The target was methionine--tRNA ligase, with this sequence: MITIEDFVKVELKTGKVLEAQRVEKSNKLIVMKVDTGEERQIVAGIGKAYTPEELVGRTIVVVTNLEPAKLMGVESNGMLLAASDEEGNLAVITPEKEIKAGARVK

The starting binder, a nanobody numbered sequentially along its chain, was: QWQLVESGGGLVQAGGSLRLSCTASGFTVKNRIFGWYRQTAGNEREWVAFILDNGALNYADSVKGRFTISRDNAKNTVYLQMNSLKPEDTAVYYCATLDVYPRIRYSWGQGTPVTVSS

Modelled complex:
Amino acid sequence: MITIEDFVKVELKTGKVLEAQRVEKSNKLIVMKVDTGEERQIVAGIGKAYTPEELVGRTIVVVTNLEPAKLMGVESNGMLLAASDEEGNLAVITPEKEIKAGARVK
Amino acid sequence: QWQLVESGGGLVQAGGSLRLSCTASGFTVKNRIFGWYRQTAGNEREWVAFILDNGALNYADSVKGRFTISRDNAKNTVYLQMNSLKPEDTAVYYCATLDVYPRIRYSWGQGTPVTVSS
Repeated sequence: MITIEDFVKVELKTGKVLEAQRVEKSNKLIVMKVDTGEERQIVAGIGKAYTPEELVGRTIVVVTNLEPAKLMGVESNGMLLAASDEEGNLAVITPEKEIKAGARVK
Repeated sequence: QWQLVESGGGLVQAGGSLRLSCTASGFTVKNRIFGWYRQTAGNEREWVAFILDNGALNYADSVKGRFTISRDNAKNTVYLQMNSLKPEDTAVYYCATLDVYPRIRYSWGQGTPVTVSS
């Protein structure tokens, strides 16, 4: 069990996907430019479930206070939220209603 | 417990060759993303070569044509064959594997030093 004090350490914001493309030669990796109130690059292993084209324009939920990660010179500054089940289905988490990019998620 | 152990480093003259090994325990190397990185004092680690989960190979421009990454599933080992070594290849070489979901997360070996004398 965690406390509410543990949860509030995680910074969550809505983010609009401005651009998306596959990392060269990768089936799994998509690199995205995301507006979370500030522009950031996110690399996510969702490419078997999503194409770059269907991500552009979508609003997603992003953890914005993670340490950066790099792969082959490509930096990732955040983590999108996705759900996965035991059957291997994967779904990116999105607001049910329209909301501006950079809104705080609680 | 997952572990990566590098070996094969040492001192070699310019123009020589070394083969680095990265042996995994606690998990298999098959269908995983592996990379070799190198680091000189006072600098960030720089990527050298990757073998992707589908077997695709990527090399940094500075080593292309001289270095080869490969995977031996039977020995649970990833290799870096380094040919035509130059003094600027002197570094500590690190093996890493990475997970990409939910985010990029590296698991590193401890490194093996390589010194290339002129």

All structures and outcomes here were computed, not measured.

The first variant, Y106G, removed a binder CDR3 tyrosine that lay against target K70 and hydrogen-bonded to its backbone. For this binder, the edit was predicted to hinder binding severely. No reliable pose emerged, suggesting that the tyrosine helped anchor the loop. The starting design remained the current lead.

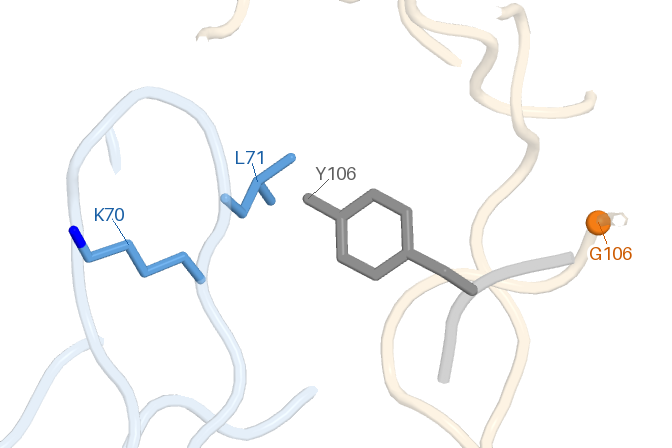
Y106G is overlaid on the earlier pose beside target K70 and L71, with the old side chain gray, the new orange and target residues blue. These views use one predicted model apiece and draw its polar contacts as dashes; only those that persist from model to model count as bonds in the text.

N54E changed a CDR2 asparagine that hydrogen-bonded to the backbone of target K25. As a result, predicted affinity increased, and the variant became the current lead. The glutamate touched and hydrogen-bonded to target N27. Binder D53 traded its salt bridge with target K28 for a hydrogen bond to S26, so the gain may have reflected a wider rearrangement.

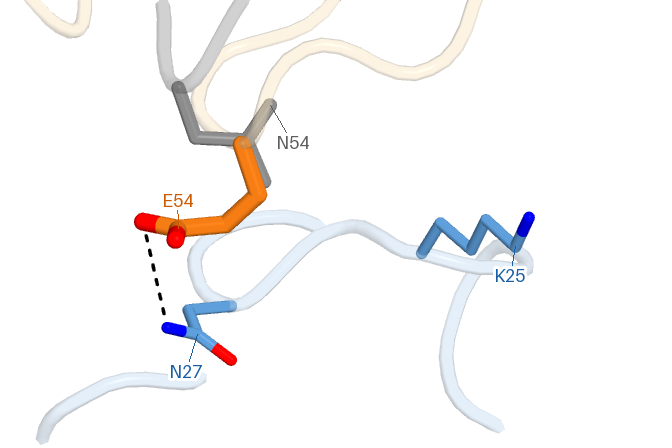
N54E is shown with target K25 and N27.

F50S+V100Y replaced a CDR2 phenylalanine resting on target L71 and M72, and a CDR3 valine that contacted target K28, L29 and G45, bonding to G45 backbone to backbone. The computed verdict was a loss. The pose shifted: S50 hydrogen-bonded to the target's M72 backbone, while Y100 only grazed G45. Tyrosine may have been too large, but neither edit was tested alone.

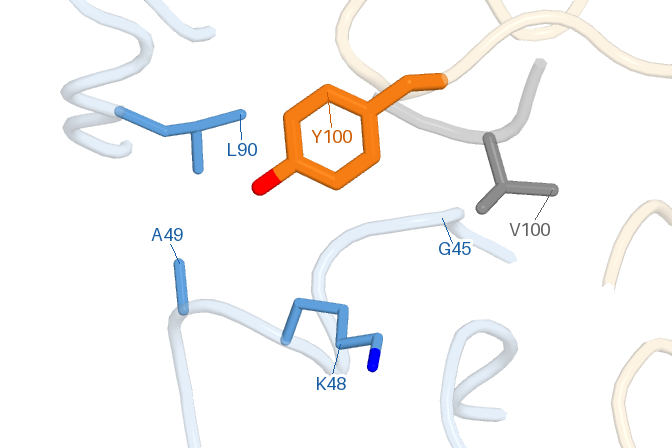
V100Y is shown near target G45, K48, A49 and L90, with the old binder overlaid on the new pose.

P102I replaced a CDR3 proline that sat against target M79. Introduced into the current lead, it was a setback for predicted binding. Isoleucine merely brushed that area, and binder Y101 and R103 lost their hydrogen bonds to the target backbone. Proline's rigid ring had probably held its neighbors in position.

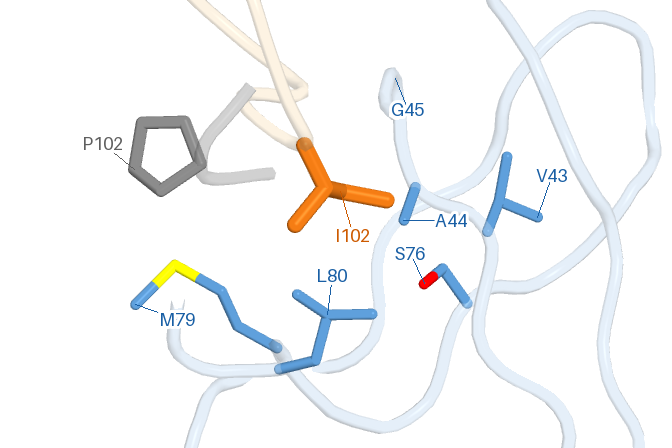
P102I is shown with target A44, G45, M79 and L80.

Y101K exchanged a CDR3 tyrosine that touched target A82 and L90 and hydrogen-bonded to the A82 backbone. The edit greatly hindered modelled binding. The binder could not be placed with confidence, plausibly because a charged, flexible chain suited this nonpolar patch poorly.

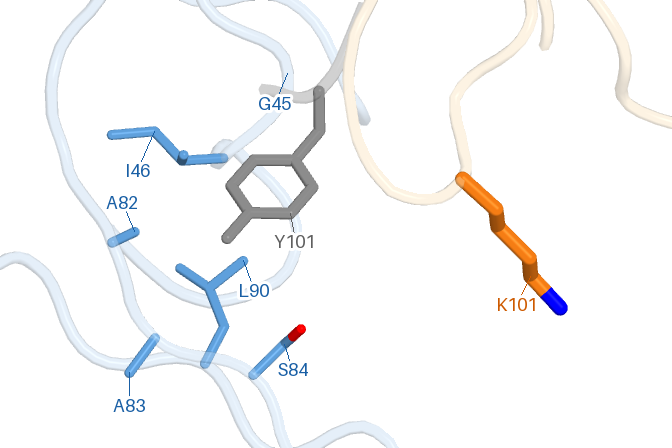
Y101K is overlaid on the earlier pose near target I46, A82 and L90.

L98F enlarged a CDR3 leucine in contact with target L71. With this edit, predicted affinity decreased. Phenylalanine still met L71, and the contacts did not explain the loss.

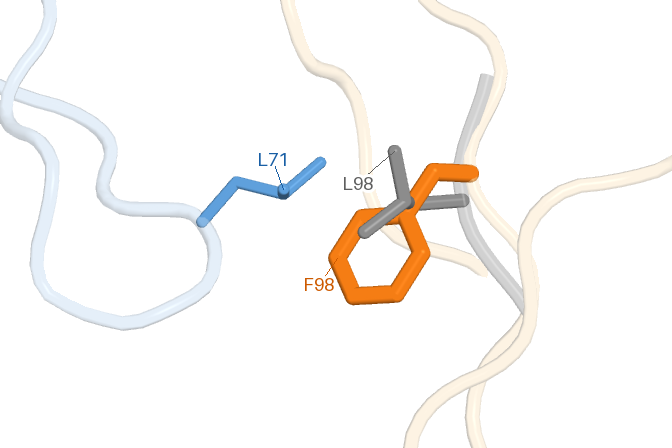
L98F is shown beside target L71.

V100W put tryptophan in place of the valine nestled against target K28, L29 and G45. The computed verdict was a large loss. No dependable pose was found; the bulky ring probably prevented the close approach needed for the backbone bond to G45.

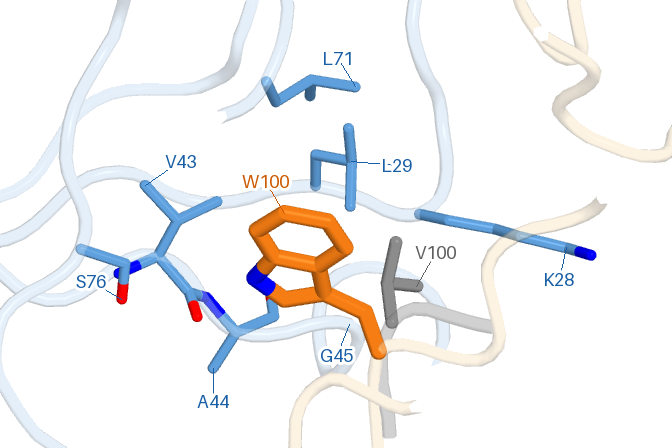
V100W is shown among target K28, L29, V43 and G45.

V100S made the same valine, beside target L29 and G45, smaller and polar. This was a setback for predicted binding. Serine kept no stable contact, and binder R103 let go of target L66 and E67, although the framework gained bonds to target K70. The site apparently needed nonpolar filling as well as modest size.

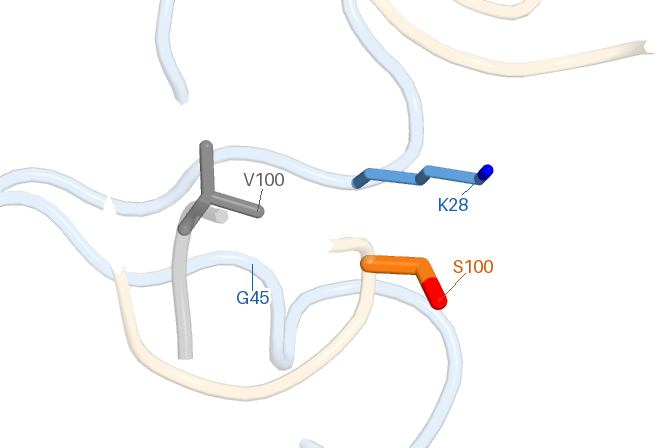
V100S is shown near target K28 and G45, with the old binder overlaid on the new pose.

D53T+V100T altered that valine together with a CDR2 aspartate that hydrogen-bonded to target S26 and the backbone of N27 and K28. The pair was predicted to hinder binding severely. No trustworthy pose resulted. Threonine might have disrupted the aspartate's bonds, put a hydroxyl where valine offered a methyl, or both.

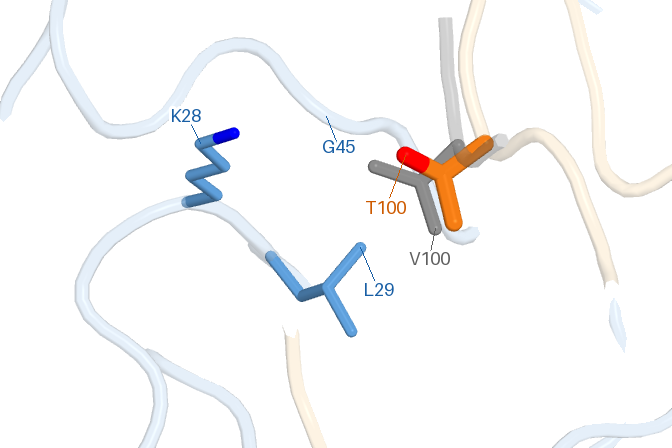
V100T is shown with target K28, L29 and G45.

Y101W+Y106F replaced the tyrosines that hydrogen-bonded to the target backbone at A82 and K70, respectively. As a result, expected affinity fell. W101 lay against target S84 and L90, and F106 against K70 and L71, but neither kept its hydrogen bond. Extra bulk at 101 or the missing hydroxyl at 106 could have been responsible.

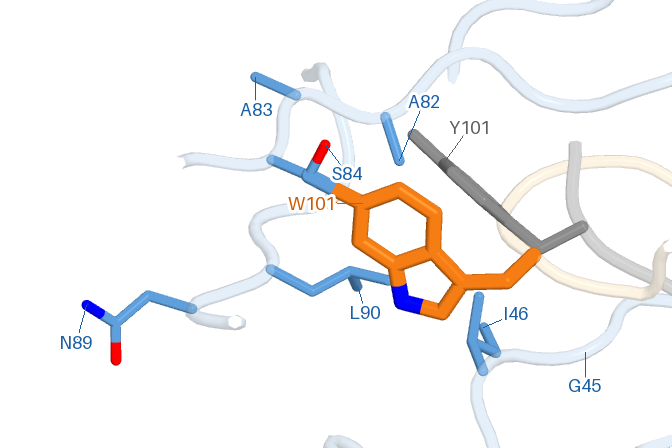
Y101W is shown with target A82, S84 and L90.

A56G removed a CDR2 methyl group that rested on target K25. The computed verdict was a gain, and A56G joined N54E in the current lead. Glycine itself hardly reached the target, but binder E54 gained contact and a backbone-to-backbone hydrogen bond with K25, and binder L52 regained contact with target S26. Glycine's small size or flexibility probably let the loop settle closer.

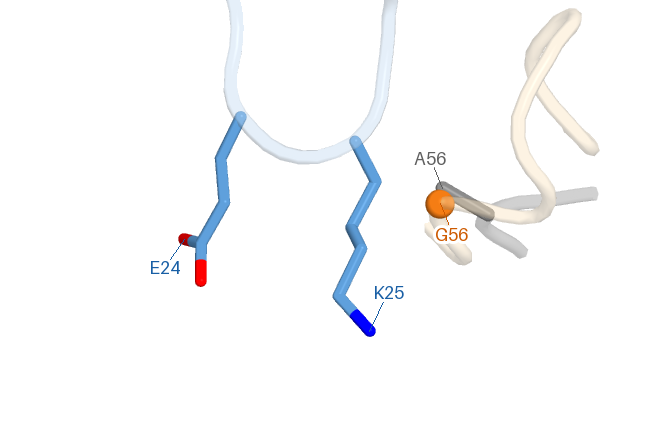
A56G is shown beside target E24 and K25.

Y106I put a branched aliphatic residue in place of the tyrosine bonded to the target's K70 backbone. Introduced into this binder, it was a major setback for predicted binding. Isoleucine touched target A69 instead, and the bond vanished. Together with the glycine and phenylalanine variants, this suggested that the position needed tyrosine's reach and hydroxyl.

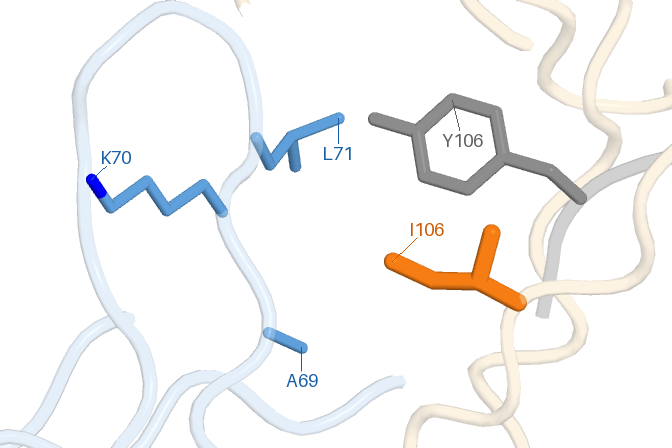
Y106I is shown with target A69, K70 and L71.

Y101F+R103Y changed the tyrosine lying on target A82, S84 and L90, and a CDR3 arginine that touched target L66 and M79 and hydrogen-bonded to the E67 backbone. The pair helped predicted binding and was carried into the current lead. F101 lost the A82 hydrogen bond but sat among nonpolar target I46, A82 and L90. Y103 kept the arginine's contacts, added target A69 and G78, and bonded to the S76 backbone. Either ring may have improved the fit; their contributions were not separated.

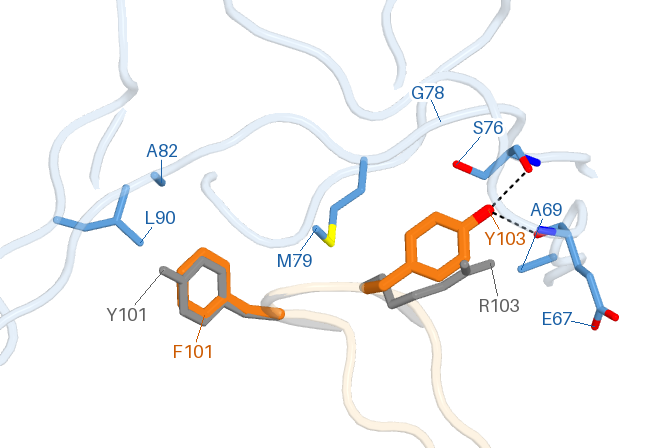
Y101F+R103Y is shown with target E67, A69, S76, M79, A82 and L90.

L52E placed a carboxylate where a CDR2 leucine touched target S26 and M72. As a result, predicted affinity dropped sharply. The binder had no well-defined placement, perhaps because burying a charge beside methionine was costly.

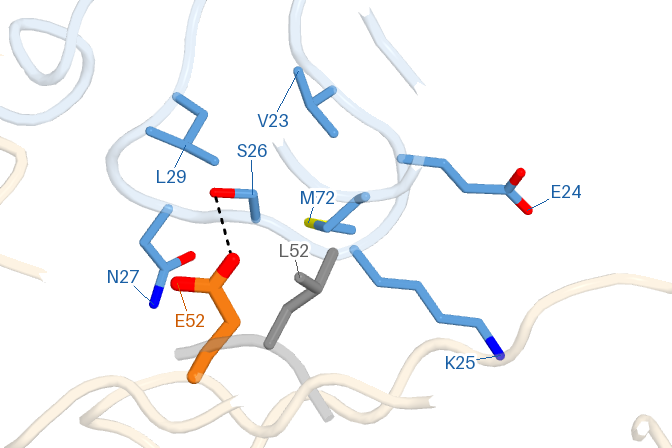
L52E is shown near target K25, S26, L29 and M72.

L52N gave the same position, between target S26 and M72, a neutral amide of roughly leucine's size. The computed verdict was a large loss. The pose was again uncertain, suggesting that polarity was harmful even without charge.

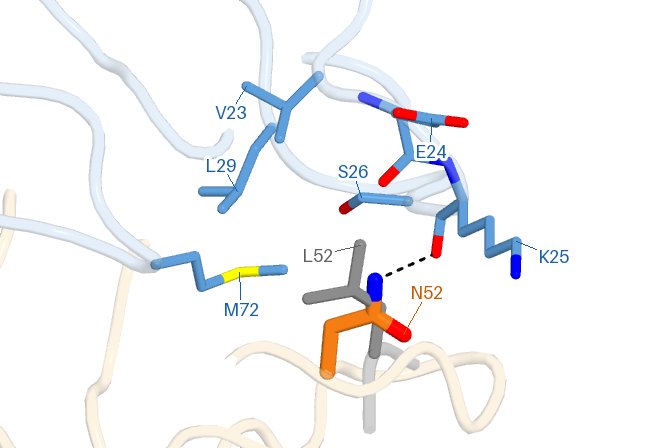
L52N is shown with target S26, L29 and M72.

L52D substituted a short acidic side chain for the leucine contacting target S26 and M72. It was a severe setback for modelled binding. No convincing pose formed, and the shared explanation for all three replacements was probably the loss of leucine's nonpolar surface.

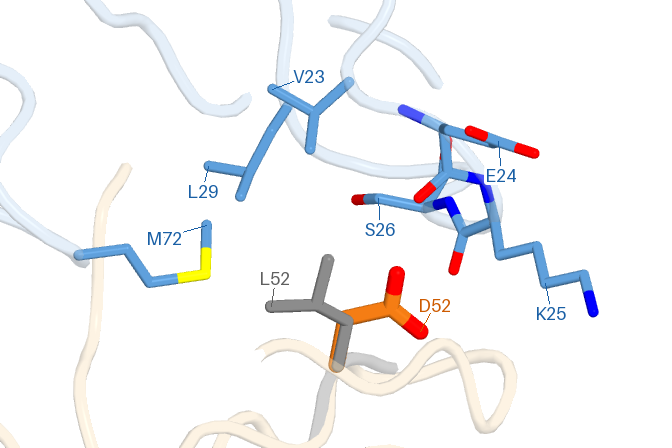
L52D is overlaid on the earlier pose near target S26, L29 and M72.

The best design overall carried N54E+A56G+Y101F+R103Y and was predicted to bind far better than the start, with a confidently modelled interface. Its sequence was: QWQLVESGGGLVQAGGSLRLSCTASGFTVKNRIFGWYRQTAGNEREWVAFILDEGGLNYADSVKGRFTISRDNAKNTVYLQMNSLKPEDTAVYYCATLDVFPYIRYSWGQGTPVTVSS

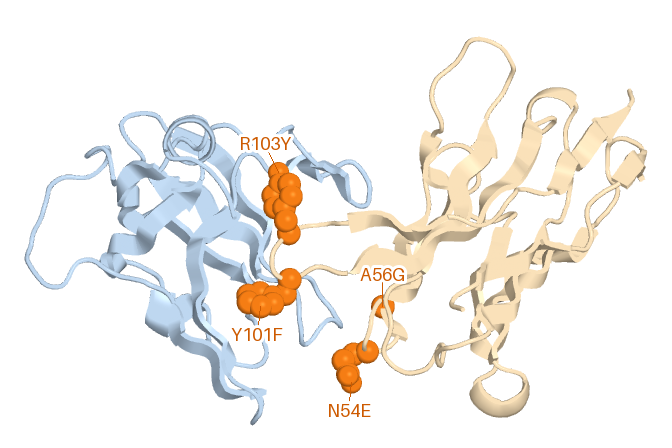
The final complex is shown with the target pale blue, the binder pale orange and side chains that differ from the start as orange spheres.

Against the target's K25–K28 loop, the predictions favored a CDR2 combining hydrogen-bond acceptors, E54 and probably D53, with glycine at 56. Nonpolar L52 linked that loop to target M72, which binder W47, F50 and N58 also touched.

In CDR3, they favored leucine at 98 against target L71, compact nonpolar valine at 100 beside target G45, and rigid proline at 102 on target M79. Aromatic residues completed the fit: phenylalanine at 101 on the target's I46, A82 and L90 patch, and tyrosines at 103 and 106 hydrogen-bonding to its backbone, although F101 and Y103 were supported only as a pair. The predictions argued against polar residues at binder position 52, phenylalanine at 98, bulk or polarity at 100, lysine at 101, and giving up either the proline at 102 or the tyrosine at 106.